Scientist: A loop phenylalanine, flanked by helical residues, stands out at this site on the Mrr-like N-terminal domain-containing restriction system protein from an Actinomycetes bacterium.

The target sequence is: MATSSSDSNLPSFNVLQEALLLMFKTFPGQSFTNLEIEKFVVQELGISDDAQKIPREKSRTELQYRLAWARTKAKGAGLIVRDGTKSWKSSP

The starting nanobody is: QVQLVESGGGLVQAGGSLRLSCAASGYTSSIRMRGWYRQAPGKERELVAGIFLKAGLIYYADSVKGRFTISRDNAKNTVYLQMNSLKPEDTAVYYCAALIWGSGLEYYWGQGTQVTVSS

Computed backbone of the complex, before any changes:
Amino acid sequence: MATSSSDSNLPSFNVLQEALLLMFKTFPGQSFTNLEIEKFVVQELGISDDAQKIPREKSRTELQYRLAWARTKAKGAGLIVRDGTKSWKSSP
Amino acid sequence: QVQLVESGGGLVQAGGSLRLSCAASGYTSSIRMRGWYRQAPGKERELVAGIFLKAGLIYYADSVKGRFTISRDNAKNTVYLQMNSLKPEDTAVYYCAALIWGSGLEYYWGQGTQVTVSS
């Protein structure tokens, strides 16, 4: 049975990262909040309601946890920078 | 390969309206975002409006919010920019763009259409 372990699963980290970076590459210099990034990624990748509800420790969903990690890695790679509390923009 | 053809530019008095069209042909199934940029003499090209075709999210520059509307006709592979309440500062060459993503960003551009708003 090739039932994917992803029936309620989130896309892989690499797919999440690519969608996040698409947003910033498309709108250079524009600032986006963590919530705006989440909404874009959900809609762009067609993430199901069930996958969005997957819980993680410390009051976050699994999606929110992975997107926080994706933002941290994009910042570490010099691709985005913070633009205030809970907001980000592409690096100059 | 994607080809983009703009139309609908011209001369209009301040307060008037224009509707720009951008037809896409060629390898269009991979297009993720369609947008309108503009460039006035001596200024950098700026994004005016964009639409992510899968997500349906729409972006407008602050300078055009409430006046411009981007829309699409998927059957014709065409996007439109309805420009209302035009001001002289909207004068620019308007370019449509298509973004195809992969390992890097690929922008495809039309040749541009002049919009001139007289006072």

Numbering runs sequentially along each chain, with no antibody scheme. How is a change judged?

Colleague: Each trial is compared with the best design so far. Every structure is computed, and every effect reflects how a model rates the predicted interface, so nothing here is measured.

Scientist: What does Y107M do in the nanobody's CDR3?

Colleague: The starting design has no reliable placement on the target, so the tyrosine's partners are unknown. Predicted binding is reduced. The methionine variant cannot be placed either, leaving no structural explanation.

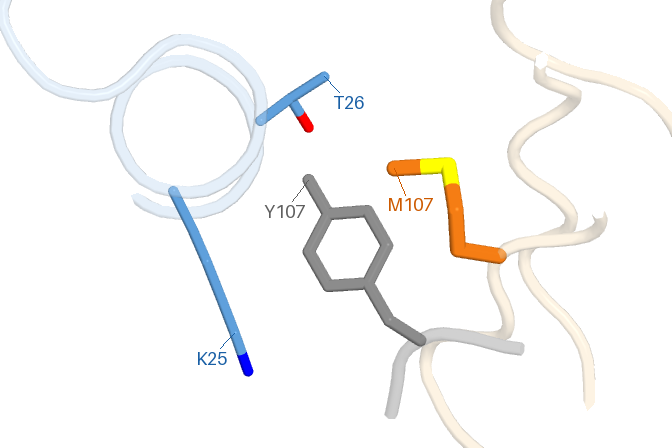
Y107M is shown near target K25 and T26, with the old side chain gray, the new one orange and target residues blue. Throughout, dashed lines are the polar contacts of just the one model drawn; the description keeps to bonds found in a majority of the models.

Scientist: And R32Y, in CDR1?

Colleague: This trades a positive charge, with no known partner, for an aromatic ring. It reduces predicted binding, and the pose remains uncertain.

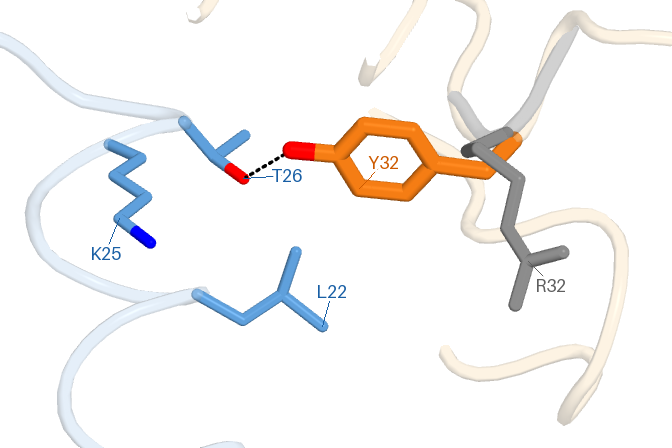
R32Y is shown with target L22, K25 and T26, the old binder overlaid on the new pose.

Scientist: What about its neighbor, with M33L?

Colleague: A flexible hydrophobic side chain becomes a branched one. Predicted binding is reduced, with no dependable contacts to say why.

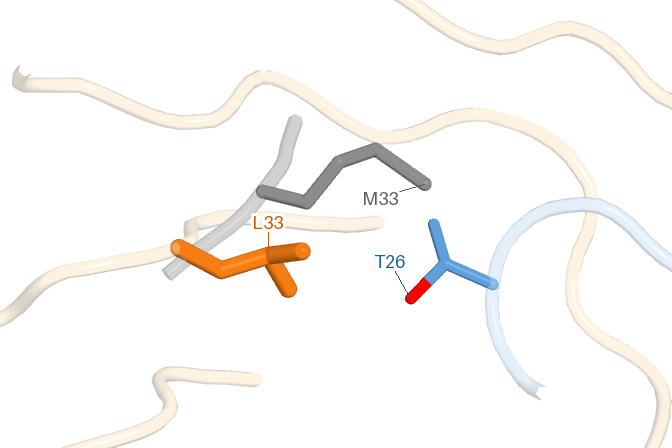
M33L is shown beside target T26.

Scientist: Suppose F52Q in CDR2 comes together with L99M in CDR3?

Colleague: A ring becomes a polar amide, and a leucine becomes unbranched. The pair reduces predicted binding. There is still no trustworthy pose, and neither change can be singled out.

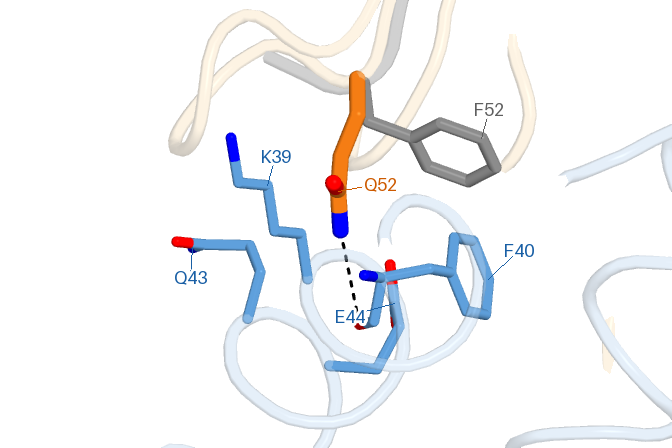
F52Q is shown with target K39, F40, Q43 and E44, the old binder overlaid on the new pose.

Scientist: How does Y59F fare in CDR2?

Colleague: It removes only a hydroxyl. Predicted binding is reduced, though without a settled pose I cannot blame a lost hydrogen bond.

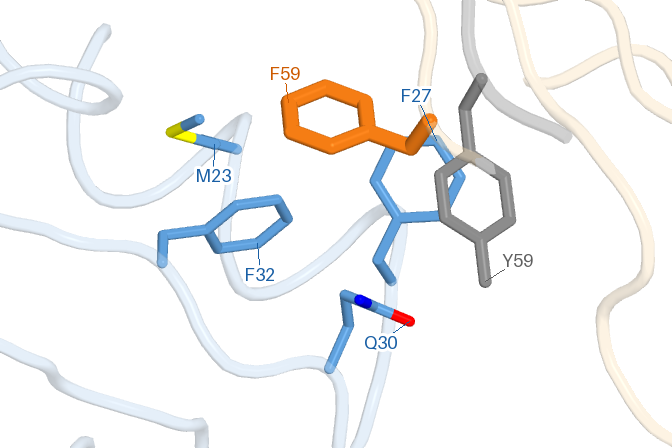
Y59F is shown with target M23, F27, Q30 and F32.

Scientist: And A55W, in the same loop?

Colleague: A methyl gives way to a bulky indole, and predicted binding is reduced. Neither residue has contacts I can trust.

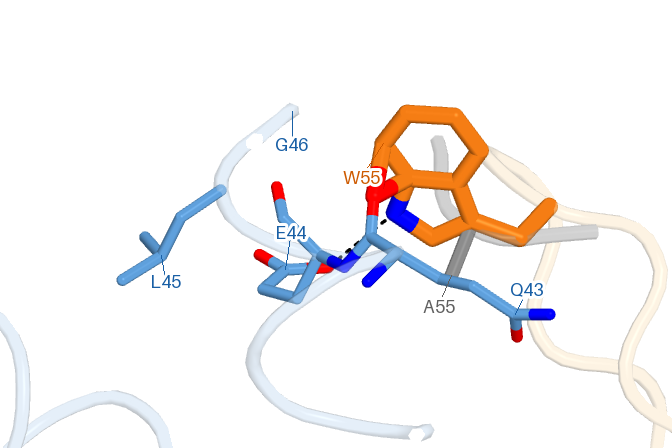
A55W is shown with target Q43, E44, L45 and G46.

Scientist: What happens with L57Y?

Colleague: This CDR2 position goes from aliphatic to aromatic. The result is reduced predicted binding, again with the placement unresolved.

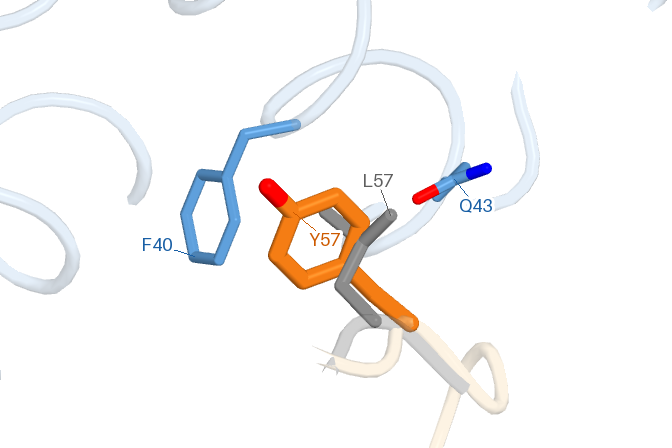
L57Y is shown beside target F40 and Q43.

Scientist: And F52W?

Colleague: That keeps the position aromatic but enlarges it. Predicted binding is reduced and no clear pose emerges, so the starting sequence remains the best design so far.

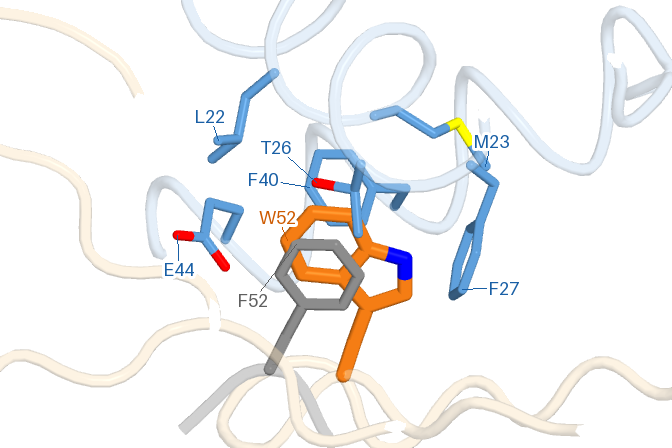
F52W is shown with target L22, M23, T26, F27, F40 and E44.

Scientist: What does R34M do in CDR1?

Colleague: It replaces a charged residue of unknown contacts with a neutral, hydrophobic one. Predicted binding is improved, and the change is carried forward. The nanobody now takes a definite pose, although its M34 makes no consistent contact with the target. The benefit may be indirect, perhaps through the way the loops are supported.

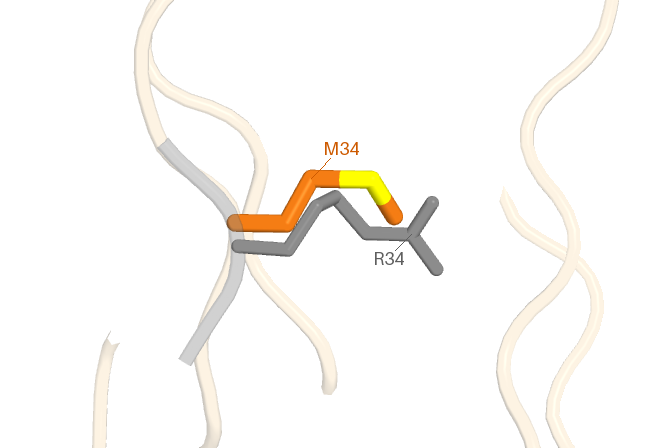
R34M is shown with no target residue close enough to draw.

Scientist: On that design, what about L57I?

Colleague: The leucine lies against a hydrophobic cluster of target M23, F27, F32 and F40. Predicted binding is reduced, and the pose becomes uncertain. Isoleucine branches closer to the backbone, which may fit less well among the present neighbors.

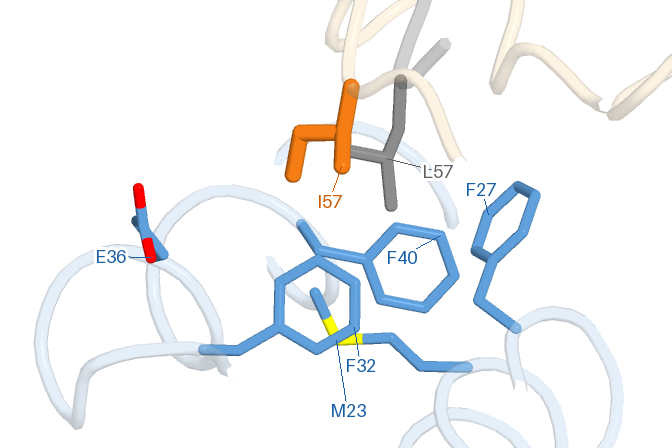
L57I is shown with target M23, F27, F32, E36 and F40.

Scientist: And A55L?

Colleague: The alanine rests against target F40, Q43 and E44, all helical. Predicted binding is greatly reduced. The variant has no reliable placement, so its contacts cannot explain the loss.

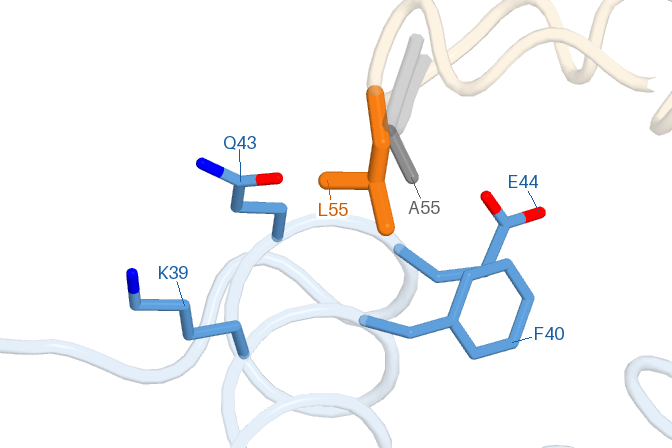
A55L is overlaid on the earlier pose, with target K39, F40, Q43 and E44.

Scientist: What about W101K in CDR3?

Colleague: The tryptophan touches target E18 and L22. Lysine improves predicted binding and joins R34M in the best design so far. It has no steady partner in this model, so no new contact accounts for the gain. A positive charge might suit the acidic surroundings of target E18 and E44.

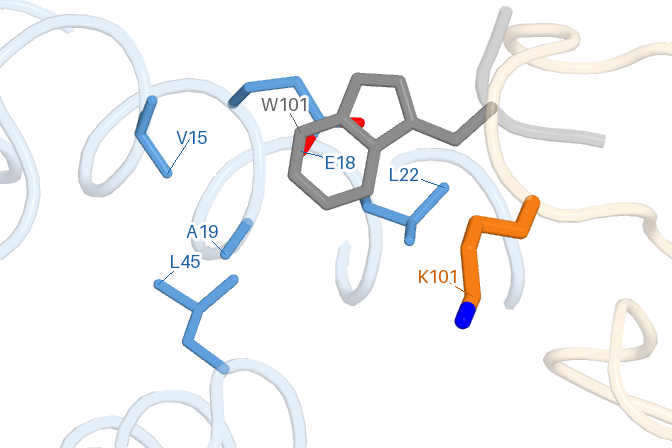
W101K is shown with target V15, E18, A19, L22 and L45.

Scientist: What if K101W is combined with L105P, also in CDR3?

Colleague: The lysine has no fixed partner, while the leucine leans on target K25. Together the changes sharply reduce predicted binding. Tryptophan regains target E18 and L22, but proline makes no lasting contact. Undoing the previous gain probably costs something, and proline may add to that by removing packing and constraining the loop.

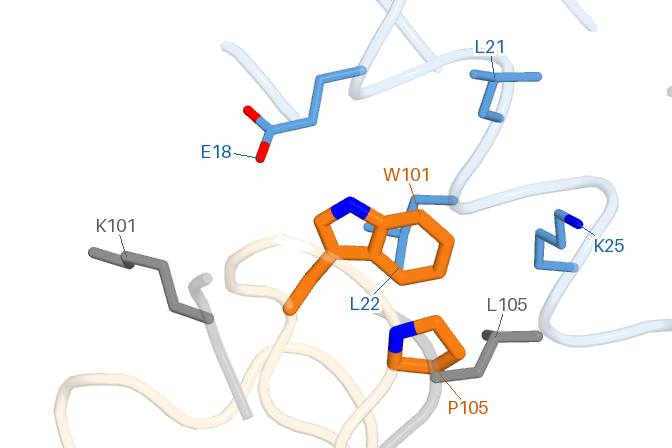
K101W and L105P are shown with target E18, L21, L22 and K25, the old binder overlaid on the new pose.

Scientist: How do K54R and L57I fare together in CDR2?

Colleague: The lysine touches target E44, and the leucine covers the hydrophobic cluster. Predicted binding is greatly reduced. Arginine lies against target Q43 and hydrogen bonds to its backbone, while isoleucine keeps target M23, F32 and F40 but exchanges F27 for E36. Nanobody F52 trades target L22 for M23, and nanobody A55 gains a backbone hydrogen bond to target K39. New hydrogen bonds evidently do not guarantee a better interface, and the contacts do not reveal which change costs more.

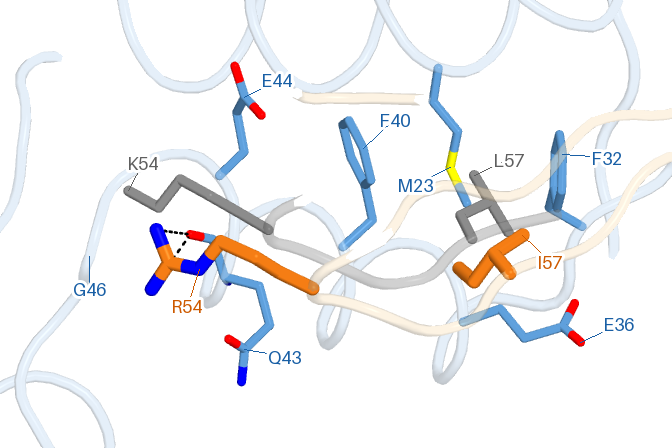
K54R and L57I are shown with target M23, F32, E36, F40, Q43 and E44.

Scientist: What about R32K with G50L in CDR2?

Colleague: The arginine forms salt bridges with target E18 and E44 and touches L22, while the glycine only grazes target F27. Predicted binding is reduced by a wide margin, and no dependable pose survives. Lysine may not reproduce arginine's broad, branched charged group, or leucine may crowd target F27.

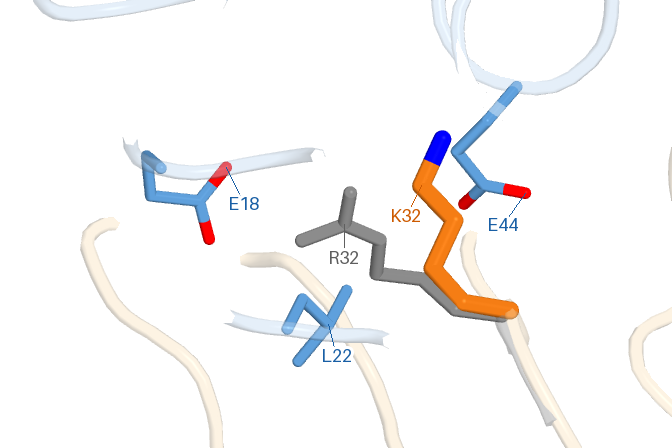
R32K is overlaid on the earlier pose, with target E18, L22 and E44.

Scientist: And G50L with F52V?

Colleague: Alongside that glycine, the phenylalanine nestles among target L22, T26, F27 and F40. This pair greatly reduces predicted binding and leaves the placement unclear. Valine probably cannot cover the same surface as the ring. However, G50L is common to this trial and the previous one and never appears alone, so the cause stays open.

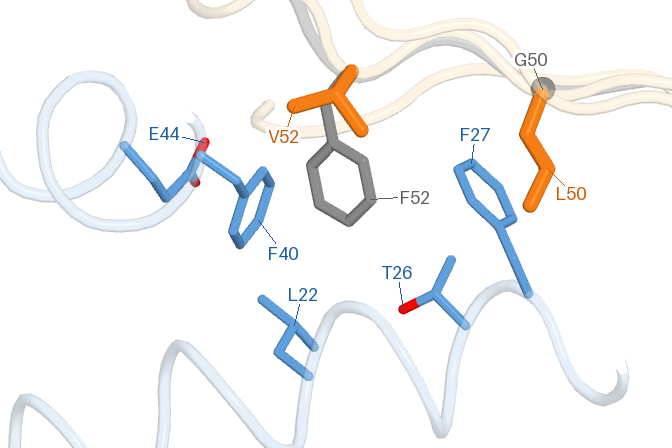
G50L and F52V are overlaid on the earlier pose, with target L22, T26, F27, F40 and E44.

Scientist: What happens when L57I accompanies Y59V?

Colleague: The leucine still meets target M23, F27, F32 and F40, and the tyrosine meets target loop residues F27 and Q30. Predicted binding is greatly improved, and both changes are kept. Isoleucine again exchanges target F27 for E36, while valine retains the tyrosine's partners and adds target F32. Nanobody R32, L47 and F52 gain target F40, Q30 and M23, respectively, although nanobody F52 loses target L22 and nanobody A55 loses target F40.

Isoleucine has the same partners here as it does beside K54R, so those contacts alone cannot explain the gain. Perhaps the smaller valine lets this face settle against the cluster, but no trial isolates Y59V, so the credit belongs to the pair.

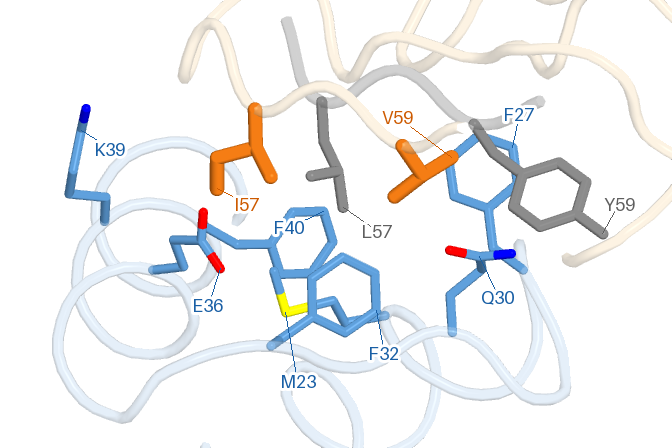
L57I and Y59V are shown with target M23, F27, Q30, F32, E36, K39 and F40.

Scientist: And A55I on that background?

Colleague: The alanine now touches target K39 and makes a backbone hydrogen bond to it. Predicted binding is essentially unchanged, so alanine stays. Isoleucine reaches target K39, F40 and Q43 without that hydrogen bond. Meanwhile, nanobody I57 loses target M23 and F40, and nanobody L99 loses target T26, so gains and losses may cancel.

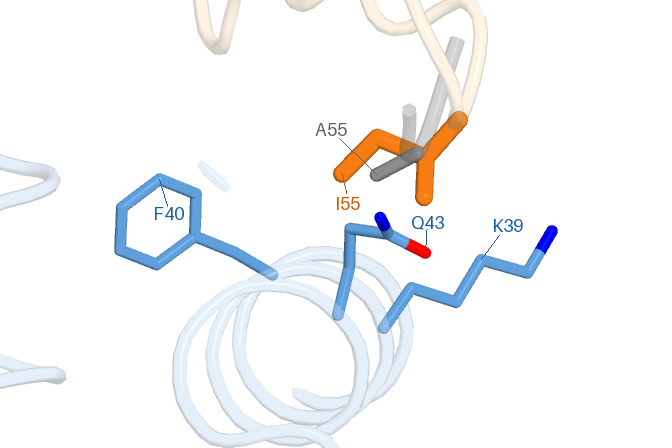
A55I is shown with target K39, F40 and Q43.

Scientist: Which design comes out best overall?

Colleague: The one carrying R34M, L57I, Y59V and W101K. Its predicted binding is greatly improved over the start, and its interface is modelled with confidence.

Its sequence is: QVQLVESGGGLVQAGGSLRLSCAASGYTSSIRMMGWYRQAPGKERELVAGIFLKAGIIVYADSVKGRFTISRDNAKNTVYLQMNSLKPEDTAVYYCAALIKGSGLEYYWGQGTQVTVSS

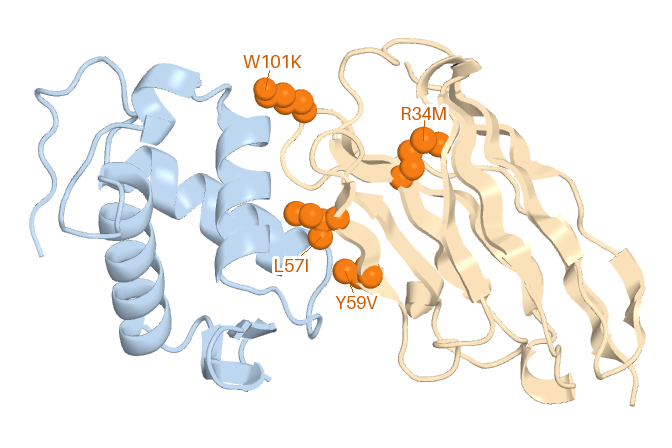
The whole final complex is shown with the target pale blue, the binder pale orange and side chains that differ from the start as orange spheres.

Scientist: So what does this target want from a binder?

Colleague: The predictions favor a hydrophobic CDR2 face over target M23, F27, F32 and F40, with phenylalanine at nanobody position 52 and the compact, branched pair I57 and V59. Nanobody M33 and framework L47 help surround target F27, while nanobody L99 covers target T26 and nanobody L105 covers target L22 and K25.

Around that core, they favor polar anchors. Target E44 forms a salt bridge with nanobody R32 and, in the final model, accepts a hydrogen bond to its backbone from nanobody K101. Nanobody A55 and Y60 make backbone hydrogen bonds to target K39 and Q30, respectively, and nanobody Y107 bonds to the backbone of target T26.

Elsewhere in the nanobody, the predictions prefer methionine to arginine at 34, and alanine suffices at 55, where no larger residue tried helps. They argue against tryptophan at 52 or 101, against L57I without Y59V, and against the combinations containing G50L or L105P. Above all, they favor neighboring side chains that fit the target's aromatic patch together, rather than added bulk.